# Shaping a minibinder against a NADAR domain protein

The target is a NADAR domain-containing protein from Didymodactylos carnosus: MGGPGIIDGQPHTETDNFQKCSFKIKDIEYYSAENYFQAQKATNPQDHDRVRQSGCGADVWMAGSGIKLRPDWESVKVQVMYEGNKAKFDQNPNYAEQLKNSKGRVTFAVSSPFWNKWNGLIMERIRAEIRQNGKEDEETAKEIKAKMDKYKEEN

The starting binder has 66 residues: QSPQEAWVAEFAPRLSVPTYAAAYARRNGKDVSPDDISPREARDAERLLKENPGLRAELVEFLMER

Backbone model:
């Protein structure tokens, strides 16, 4: 779901799932975090490849909104969003640097209430994991991971 | 204008009728994709959307959480 997060009153483009930013997972290229997210909905390789190559951002959101969903999508969708964004930041040092240097809560307001909540938590988890600055970051990453694990167990 | 209203305004005119038809069916518990929508079903869905002016917004909001 698109649009930048806000940190300390400023928009942060690096947190925008729609932002063009290439990365690979299992040797497959994705052109934004949204491309990975939408393609992971697919029940078959043909839908996966079609969706991931449907442009980026808004275009891929539209392509993925119409495919048949894998049966476990509700349970895995938060983890899938984290996986794509984690790879994005791990493989794009300029965005990783921007996120690491930010301070404060990451809030989203332009998506659904569900994704505004989870995108914020996912960004805070990733920031803690790549920054690794003392016990505060360790505890933040651990706490959010536990929330994500619980969501998956309950859905 | 709320964020949800802005999102609806951007995407409602860009989504296809088969996408709306499949979303409607999925909201009612059916496992349907736009590719499964026949031309007749698309015409029926287009009529339904015209007869129910708020339905597009509801279906975009449904898709936003997927």
């Amino acid at each position: 779901m698109g649009g930048p997060g806000i940190i300390d009153g400023q928009p942060h483009t690096e947190t925008d799932n729609f932002q063009k930013c290439s990365f690979k997972i299992k040797d497959i290229e994705y052109y934004s975090a949204e491309n990975y997210f939408q393609a992971q909905k697919a029940t078959n390789p043909q839908d996966h490849d079609r969706v991931r190559q449907s442009g980026c951002g808004a275009d891929v959101w539209m392509a993925g909104s119409g495919i048949k969903l894998r049966p476990d999508w509700e349970s895995v969708k938060v983890q899938v969003m984290y996986e794509g964004n984690k790879a994005k930041f791990d493989q794009n040092p300029n965005y990783a640097e921007q996120l690491k240097n930010s301070k404060g809560r990451v809030t989203f307001a332009v998506s659904s209430p569900f994704w505004n909540k989870w995108n914020g938590l996912i960004m805070e988890r990733i920031r803690a994991e790549i920054r690794q600055n003392g016990k505060e970051d360790e505890e933040t990453a651990k706490e959010i991971k536990a929330k994500m694990d619980k969501y998956k167990e309950e859905n | 204008q709320s964020p949800q209203e802005a999102w609806v305004a951007e995407f409602a005119p860009r989504l296809s009728v088969p996408t709306y038809a499949a979303a409607y069916a999925r909201r009612n518990g059916k496992d349907v994709s736009p590719d499964d929508i026949s031309p007749r079903e698309a015409r029926d869905a287009e009529r339904l959307l015209k007869e129910n002016p708020g339905l597009r917004a509801e279906l975009v909001e449904f898709l936003m959480e997927r």

The site has three parts. A hydrophobic patch around target Trp61 and Met62 meets the binder's first helix. The target loop from Ser65 to Leu69 faces binder helix 2 and the following loop, while target Lys77 and Ser111 to Trp115 lie by the end of binder helix 4. None of these binders has been made or assayed, so all structures and binding effects are predictions.

## The helix ends and the hydrophobic patch

The starting binder serves as the current lead. E65T changes a helix 4 glutamate that rests on target Phe114 and hydrogen-bonds through its backbone to Lys77. Predicted binding is unchanged, and the edit is not kept. Threonine loses the packing but retains the backbone bond, suggesting that this side chain matters little.

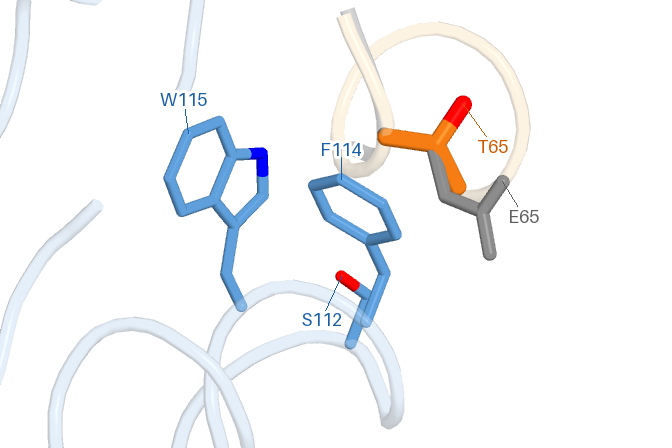
E65T is shown with the old side chain in gray, the new one in orange, and target Ser112, Phe114 and Trp115 in blue. In every panel, a dashed line is a polar contact in that particular model; some don't hold up in repeat predictions, and the text doesn't count them.

W7F+E65D alters the same glutamate along with binder Trp7, which lies against target Met1, Phe18 and Trp61. The pair is predicted to be tolerated, leaving the current lead in place. Phe7 reaches the same partners, so a smaller aromatic ring seems sufficient. Asp65 keeps the backbone bond and exchanges target Phe114 for a hydrogen bond to Ser112.

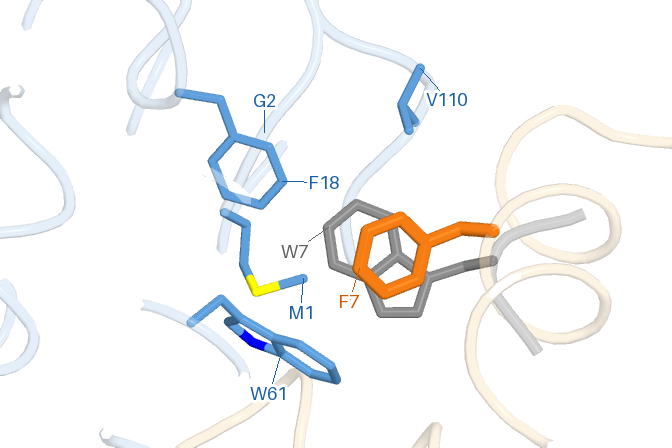
W7F is shown with target Met1, Phe18 and Trp61.

L15Y replaces a binder loop leucine that touches target Met62. This design is inferior by the score and is set aside. It cannot be placed reliably on the target, so its contacts are unknown, but tyrosine may be too bulky here.

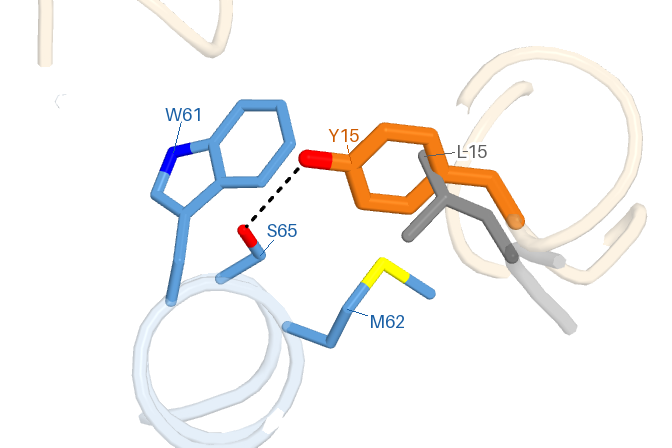
L15Y appears beside target Trp61, Met62 and Ser65.

In F11R+M64Q, the old Phe11 covers target Ala58, Trp61 and Met62, and the old Met64 meets target Ser111 and Ser112. Predicted binding is reduced, and both edits are dropped. No dependable bound arrangement emerges. Burying a charge on the hydrophobic patch is probably costly, though either edit could be responsible.

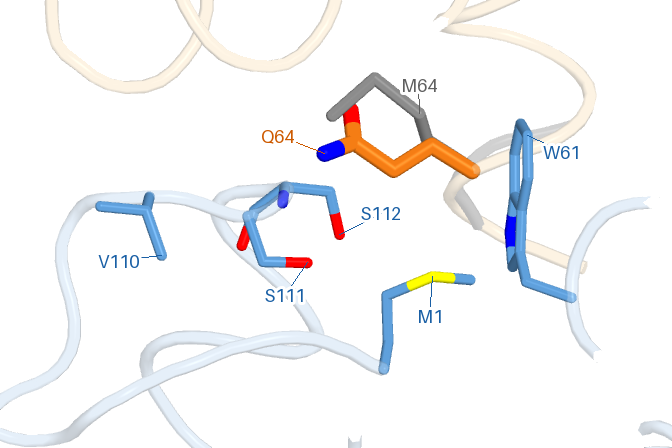
M64Q is shown with target Met1, Trp61, Ser111 and Ser112.

Q4M+D31Y changes binder Gln4, which only grazes target Ser111 to Pro113, and binder Asp31, which forms a salt bridge with target Lys68. The combination is predicted to be damaging and is not kept. Its placement is uncertain, so contacts cannot explain the result.

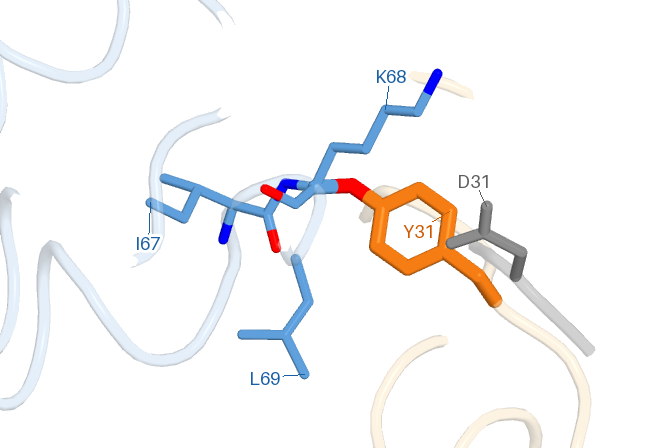
D31Y appears beside target Ile67, Lys68 and Leu69.

W7L+R26K replaces the tryptophan lying on target Met1, Phe18 and Trp61, plus a helix 2 arginine that bonds to the backbone of target Ser65. The current lead remains superior by the score, and the variant finds no convincing fit. Since phenylalanine is tolerated at position 7, losing the flat aromatic ring is a plausible cause, although this pair does not isolate it.

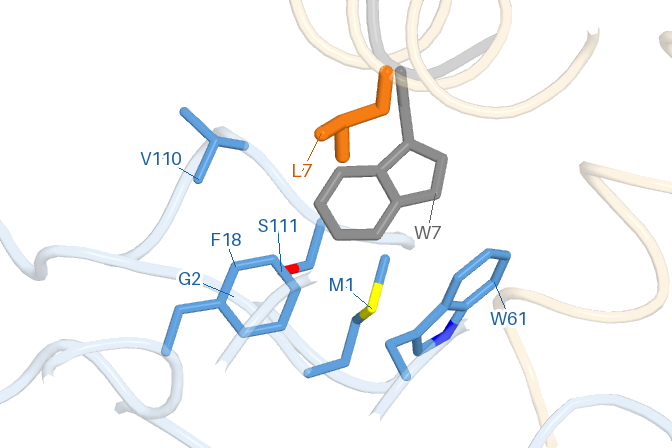
W7L is shown among target Met1, Phe18, Trp61 and Val110.

L15M+L63R changes two binder leucines: Leu15 on target Met62, and Leu63 of helix 4 on target Trp61 and Ser65. Predicted binding is reduced, so the starting binder stays. The modelled complex is unreliable, but a charged arginine may be poorly suited to covering a tryptophan ring.

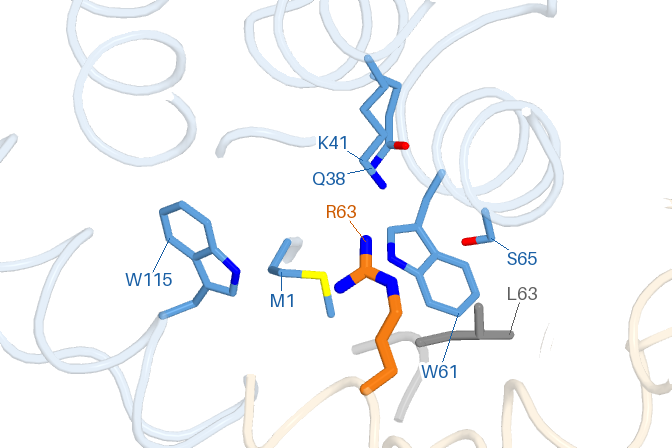
L63R is overlaid on the earlier design's pose, near target Lys41, Trp61, Ser65 and Trp115.

## The target loop and its neighboring surfaces

D31N+S33G edits the binder loop, where Asp31 pairs with target Lys68 and Ser33 skims target Gly66 to Lys68. Predicted binding is greatly improved, and this design becomes the current lead. Asn31 gives up the salt bridge but still touches Lys68 and bonds to the backbone of target Leu69. Binder Arg26 also shifts from target Ser65 to Gly66. Unlike aspartate, asparagine can donate a side-chain hydrogen bond, and glycine may help the loop bend into position. Their contributions cannot be separated.

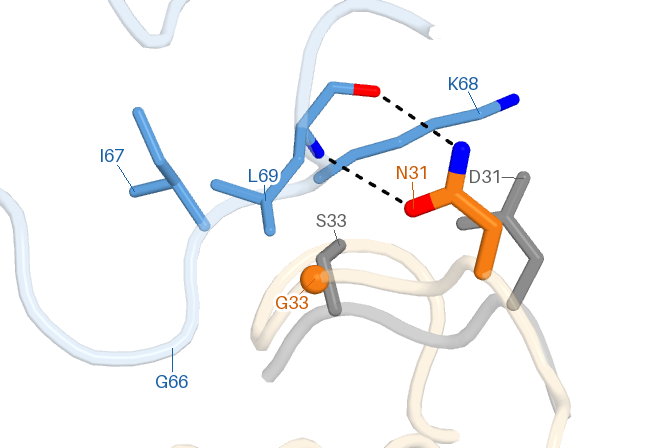
D31N+S33G is shown along target Gly66 to Leu69.

F11M+R66Q replaces the ring on target Ala58, Trp61 and Met62, and the binder's terminal arginine, which makes a backbone bond to target Trp73 but sits near the positive Lys77. The design is far superior by the score and takes over as the current lead. Met11 still covers Trp61 and Met62, while binder Trp7 gains target Ala58 and binder Met64 gains target Met1. Gln66 keeps the backbone bond without the charge. Relieved repulsion, better packing or both could account for the gain.

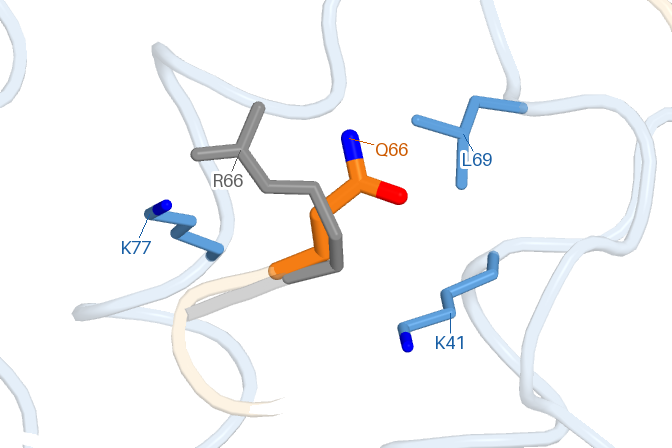
R66Q appears with target Lys41, Leu69 and Lys77.

R26K now comes alone. In the current lead, Arg26 bonds to the backbone of target Gly66 and Ile67 and leans on Gly66 and Leu69. The edit is predicted to be advantageous and is carried forward. Lysine preserves those bonds and the Leu69 contact, and binder Asn31 now also settles against Leu69. The slimmer side chain may leave its neighbor more room. This also points to W7L as the likelier problem in W7L+R26K, although the surrounding sequence differs.

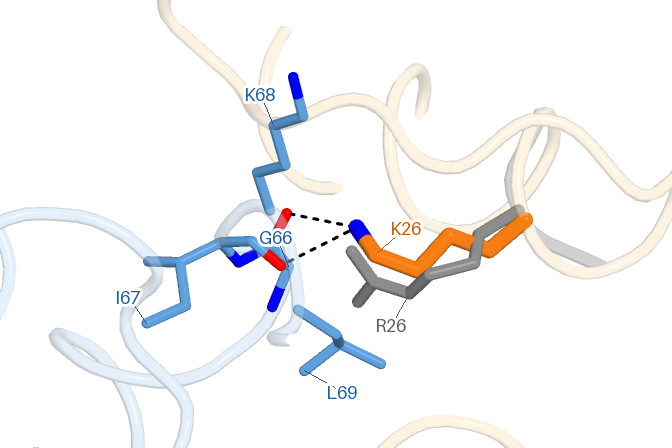
R26K is shown along target Gly66 to Leu69.

M11V+D36W changes binder Met11, on target Trp61 and Met62, and binder Asp36, which scarcely reaches target Lys68. Predicted binding is unchanged, and neither edit is kept. Valine holds the same partners, Trp36 lies against Lys68, and binder Arg14 gains a salt bridge with target Asp59. Extra contacts at the rim apparently need not add up to a benefit.

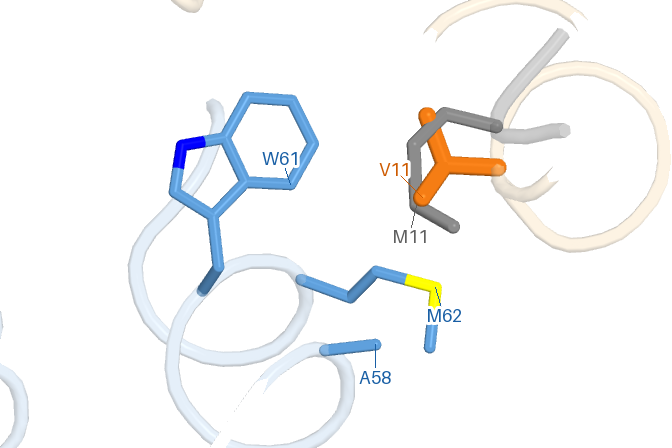
M11V appears beside target Ala58, Trp61 and Met62.

K26E+L63Q reverses the charge of the lysine bonded to target Gly66 and Ile67, and puts a polar residue in place of the leucine on target Trp61 and Ser65. Inferior by the score, the design is dropped. Gln63 keeps its neighbors, but Glu26 loses the backbone bonds, and binder Asn31 no longer packs against target Leu69. Glutamate's inability to donate bonds to backbone carbonyls is a likely cause, though Gln63 may contribute.

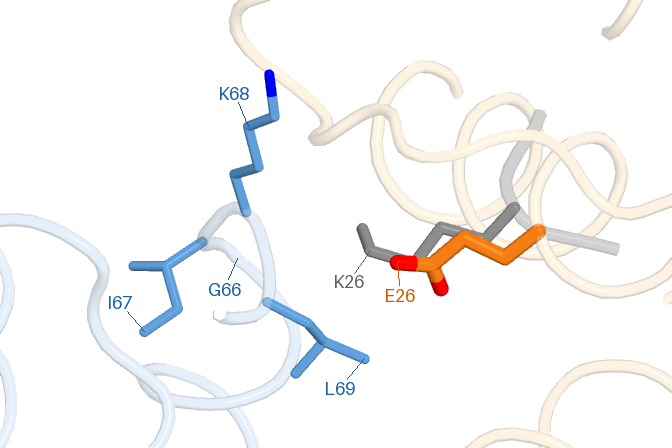
K26E is shown along target Gly66 to Leu69.

L15R+A22T alters binder Leu15, now against target Trp61 and Met62, and Ala22 of helix 2, which brushes target Gly66. The pair is predicted to be severely damaging and is rejected. Arg15 bonds to the Met62 backbone but leaves Trp61, and Thr22 bonds to the Gly66 backbone. Meanwhile binder Lys26 trades target Gly66 and Leu69 for Ser65, which binder Thr19 stops touching. The new bonds seem to displace a better arrangement.

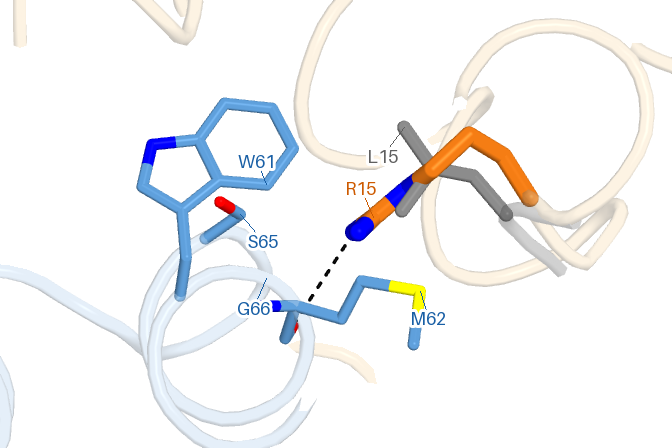
L15R appears with target Trp61, Met62, Ser65 and Gly66.

## The rims near target Phe114 and Lys68

E65H replaces the binder glutamate that touches target Phe114 and now makes backbone bonds to Lys77 and Trp115. With predicted binding unchanged, the current lead stays. Histidine retains all these contacts, as might be expected where the main chain supplies the hydrogen bonds.

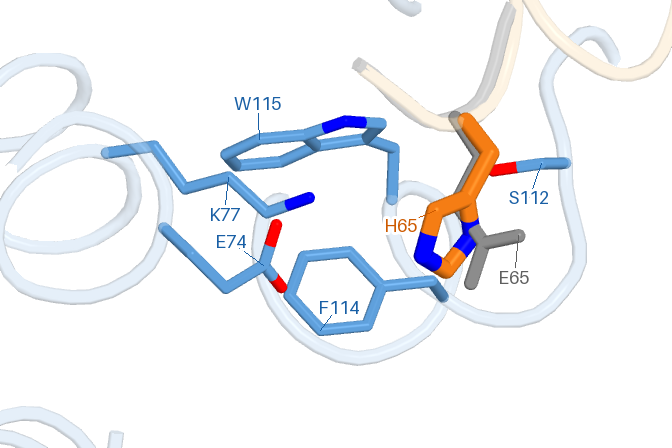
E65H is shown with target Lys77, Phe114 and Trp115.

E65D shortens that same side chain beside target Phe114. It is predicted to be tolerated but is not adopted. The backbone bonds persist, and a hydrogen bond to target Ser112 replaces the packing, apparently an even trade.

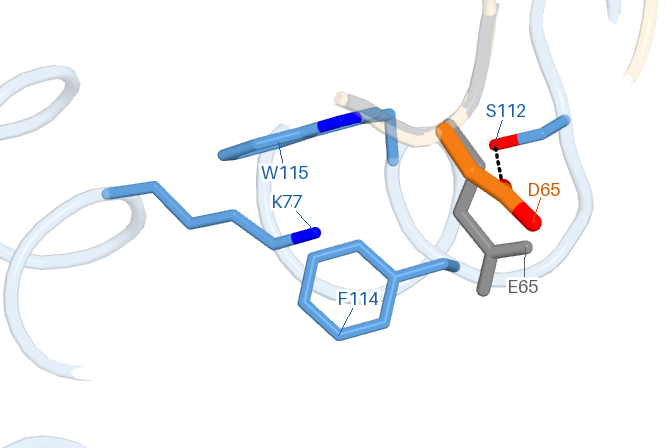
E65D appears with target Lys77, Ser112, Phe114 and Trp115.

V32L+D36E lengthens two binder loop residues, Val32 at the fringe of target Gly66 to Lys68 and Asp36 at the fringe of Lys68. The design is level by the score, so the current lead stands. Leu32 stays peripheral, while Glu36 forms a salt bridge with Lys68. Such a pair may add little if water competes for both charges.

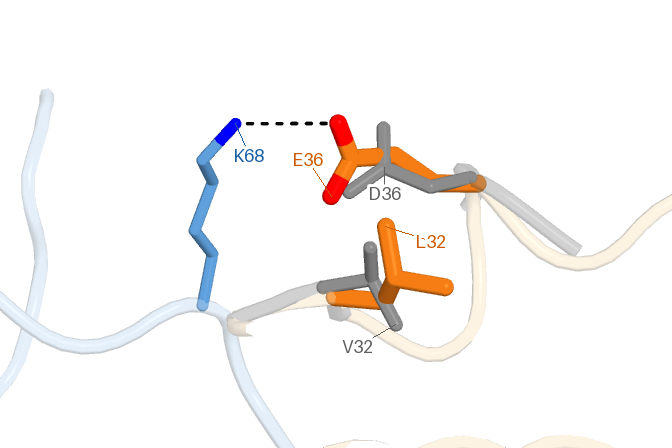
V32L+D36E is shown near target Lys68.

N31D+G33L changes binder Asn31, which bonds to and rests on target Leu69, and binder Gly33, which lightly touches target Gly66 to Lys68. Predicted binding is sharply reduced, and the edits are discarded. Leu33 meets Lys68, but Asp31 loses Leu69, and binder Lys26 loses its bonds to target Gly66 and Ile67. Removing a donor while adding bulk probably unsettles the whole network.

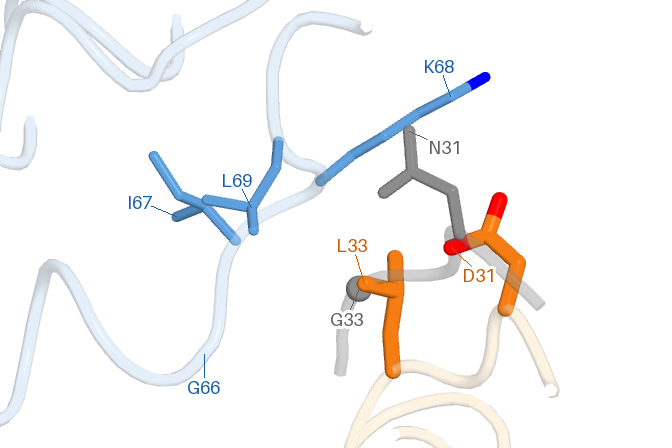
N31D+G33L is shown along target Gly66 to Leu69.

## The whole interface

The best design carries F11M+R26K+D31N+S33G+R66Q. It is far superior to the start by the score, and its interface is predicted with confidence.

Its sequence is: QSPQEAWVAEMAPRLSVPTYAAAYAKRNGKNVGPDDISPREARDAERLLKENPGLRAELVEFLMEQ

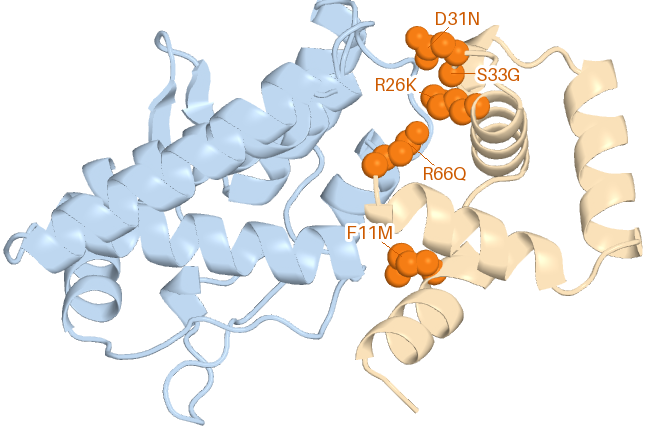
The final complex shows the target in pale blue and the binder in pale orange, with side chains that differ from the start as orange spheres.

On the patch around target Trp61 and Met62, the predictions favor a nonpolar binder surface: an aromatic ring at position 7, a hydrophobic residue such as methionine or valine at 11, and leucines at 15 and 63. Every design with arginine at 11, 15 or 63 fares worse, although each carries a second edit.

Along target Gly66 to Leu69, they favor hydrogen bonds to the backbone from binder Lys26 and Asn31, accompanied by glycine at 33. Acidic residues at 26 or 31 and bulk at 31 or 33 appear best avoided.

Near target Lys77 and Trp115, the binder's own backbone supplies the bonds. Position 65 accepts varied side chains, and the favored design has neutral glutamine at 66. Added rim contacts, such as those from position 36, bring no predicted gain.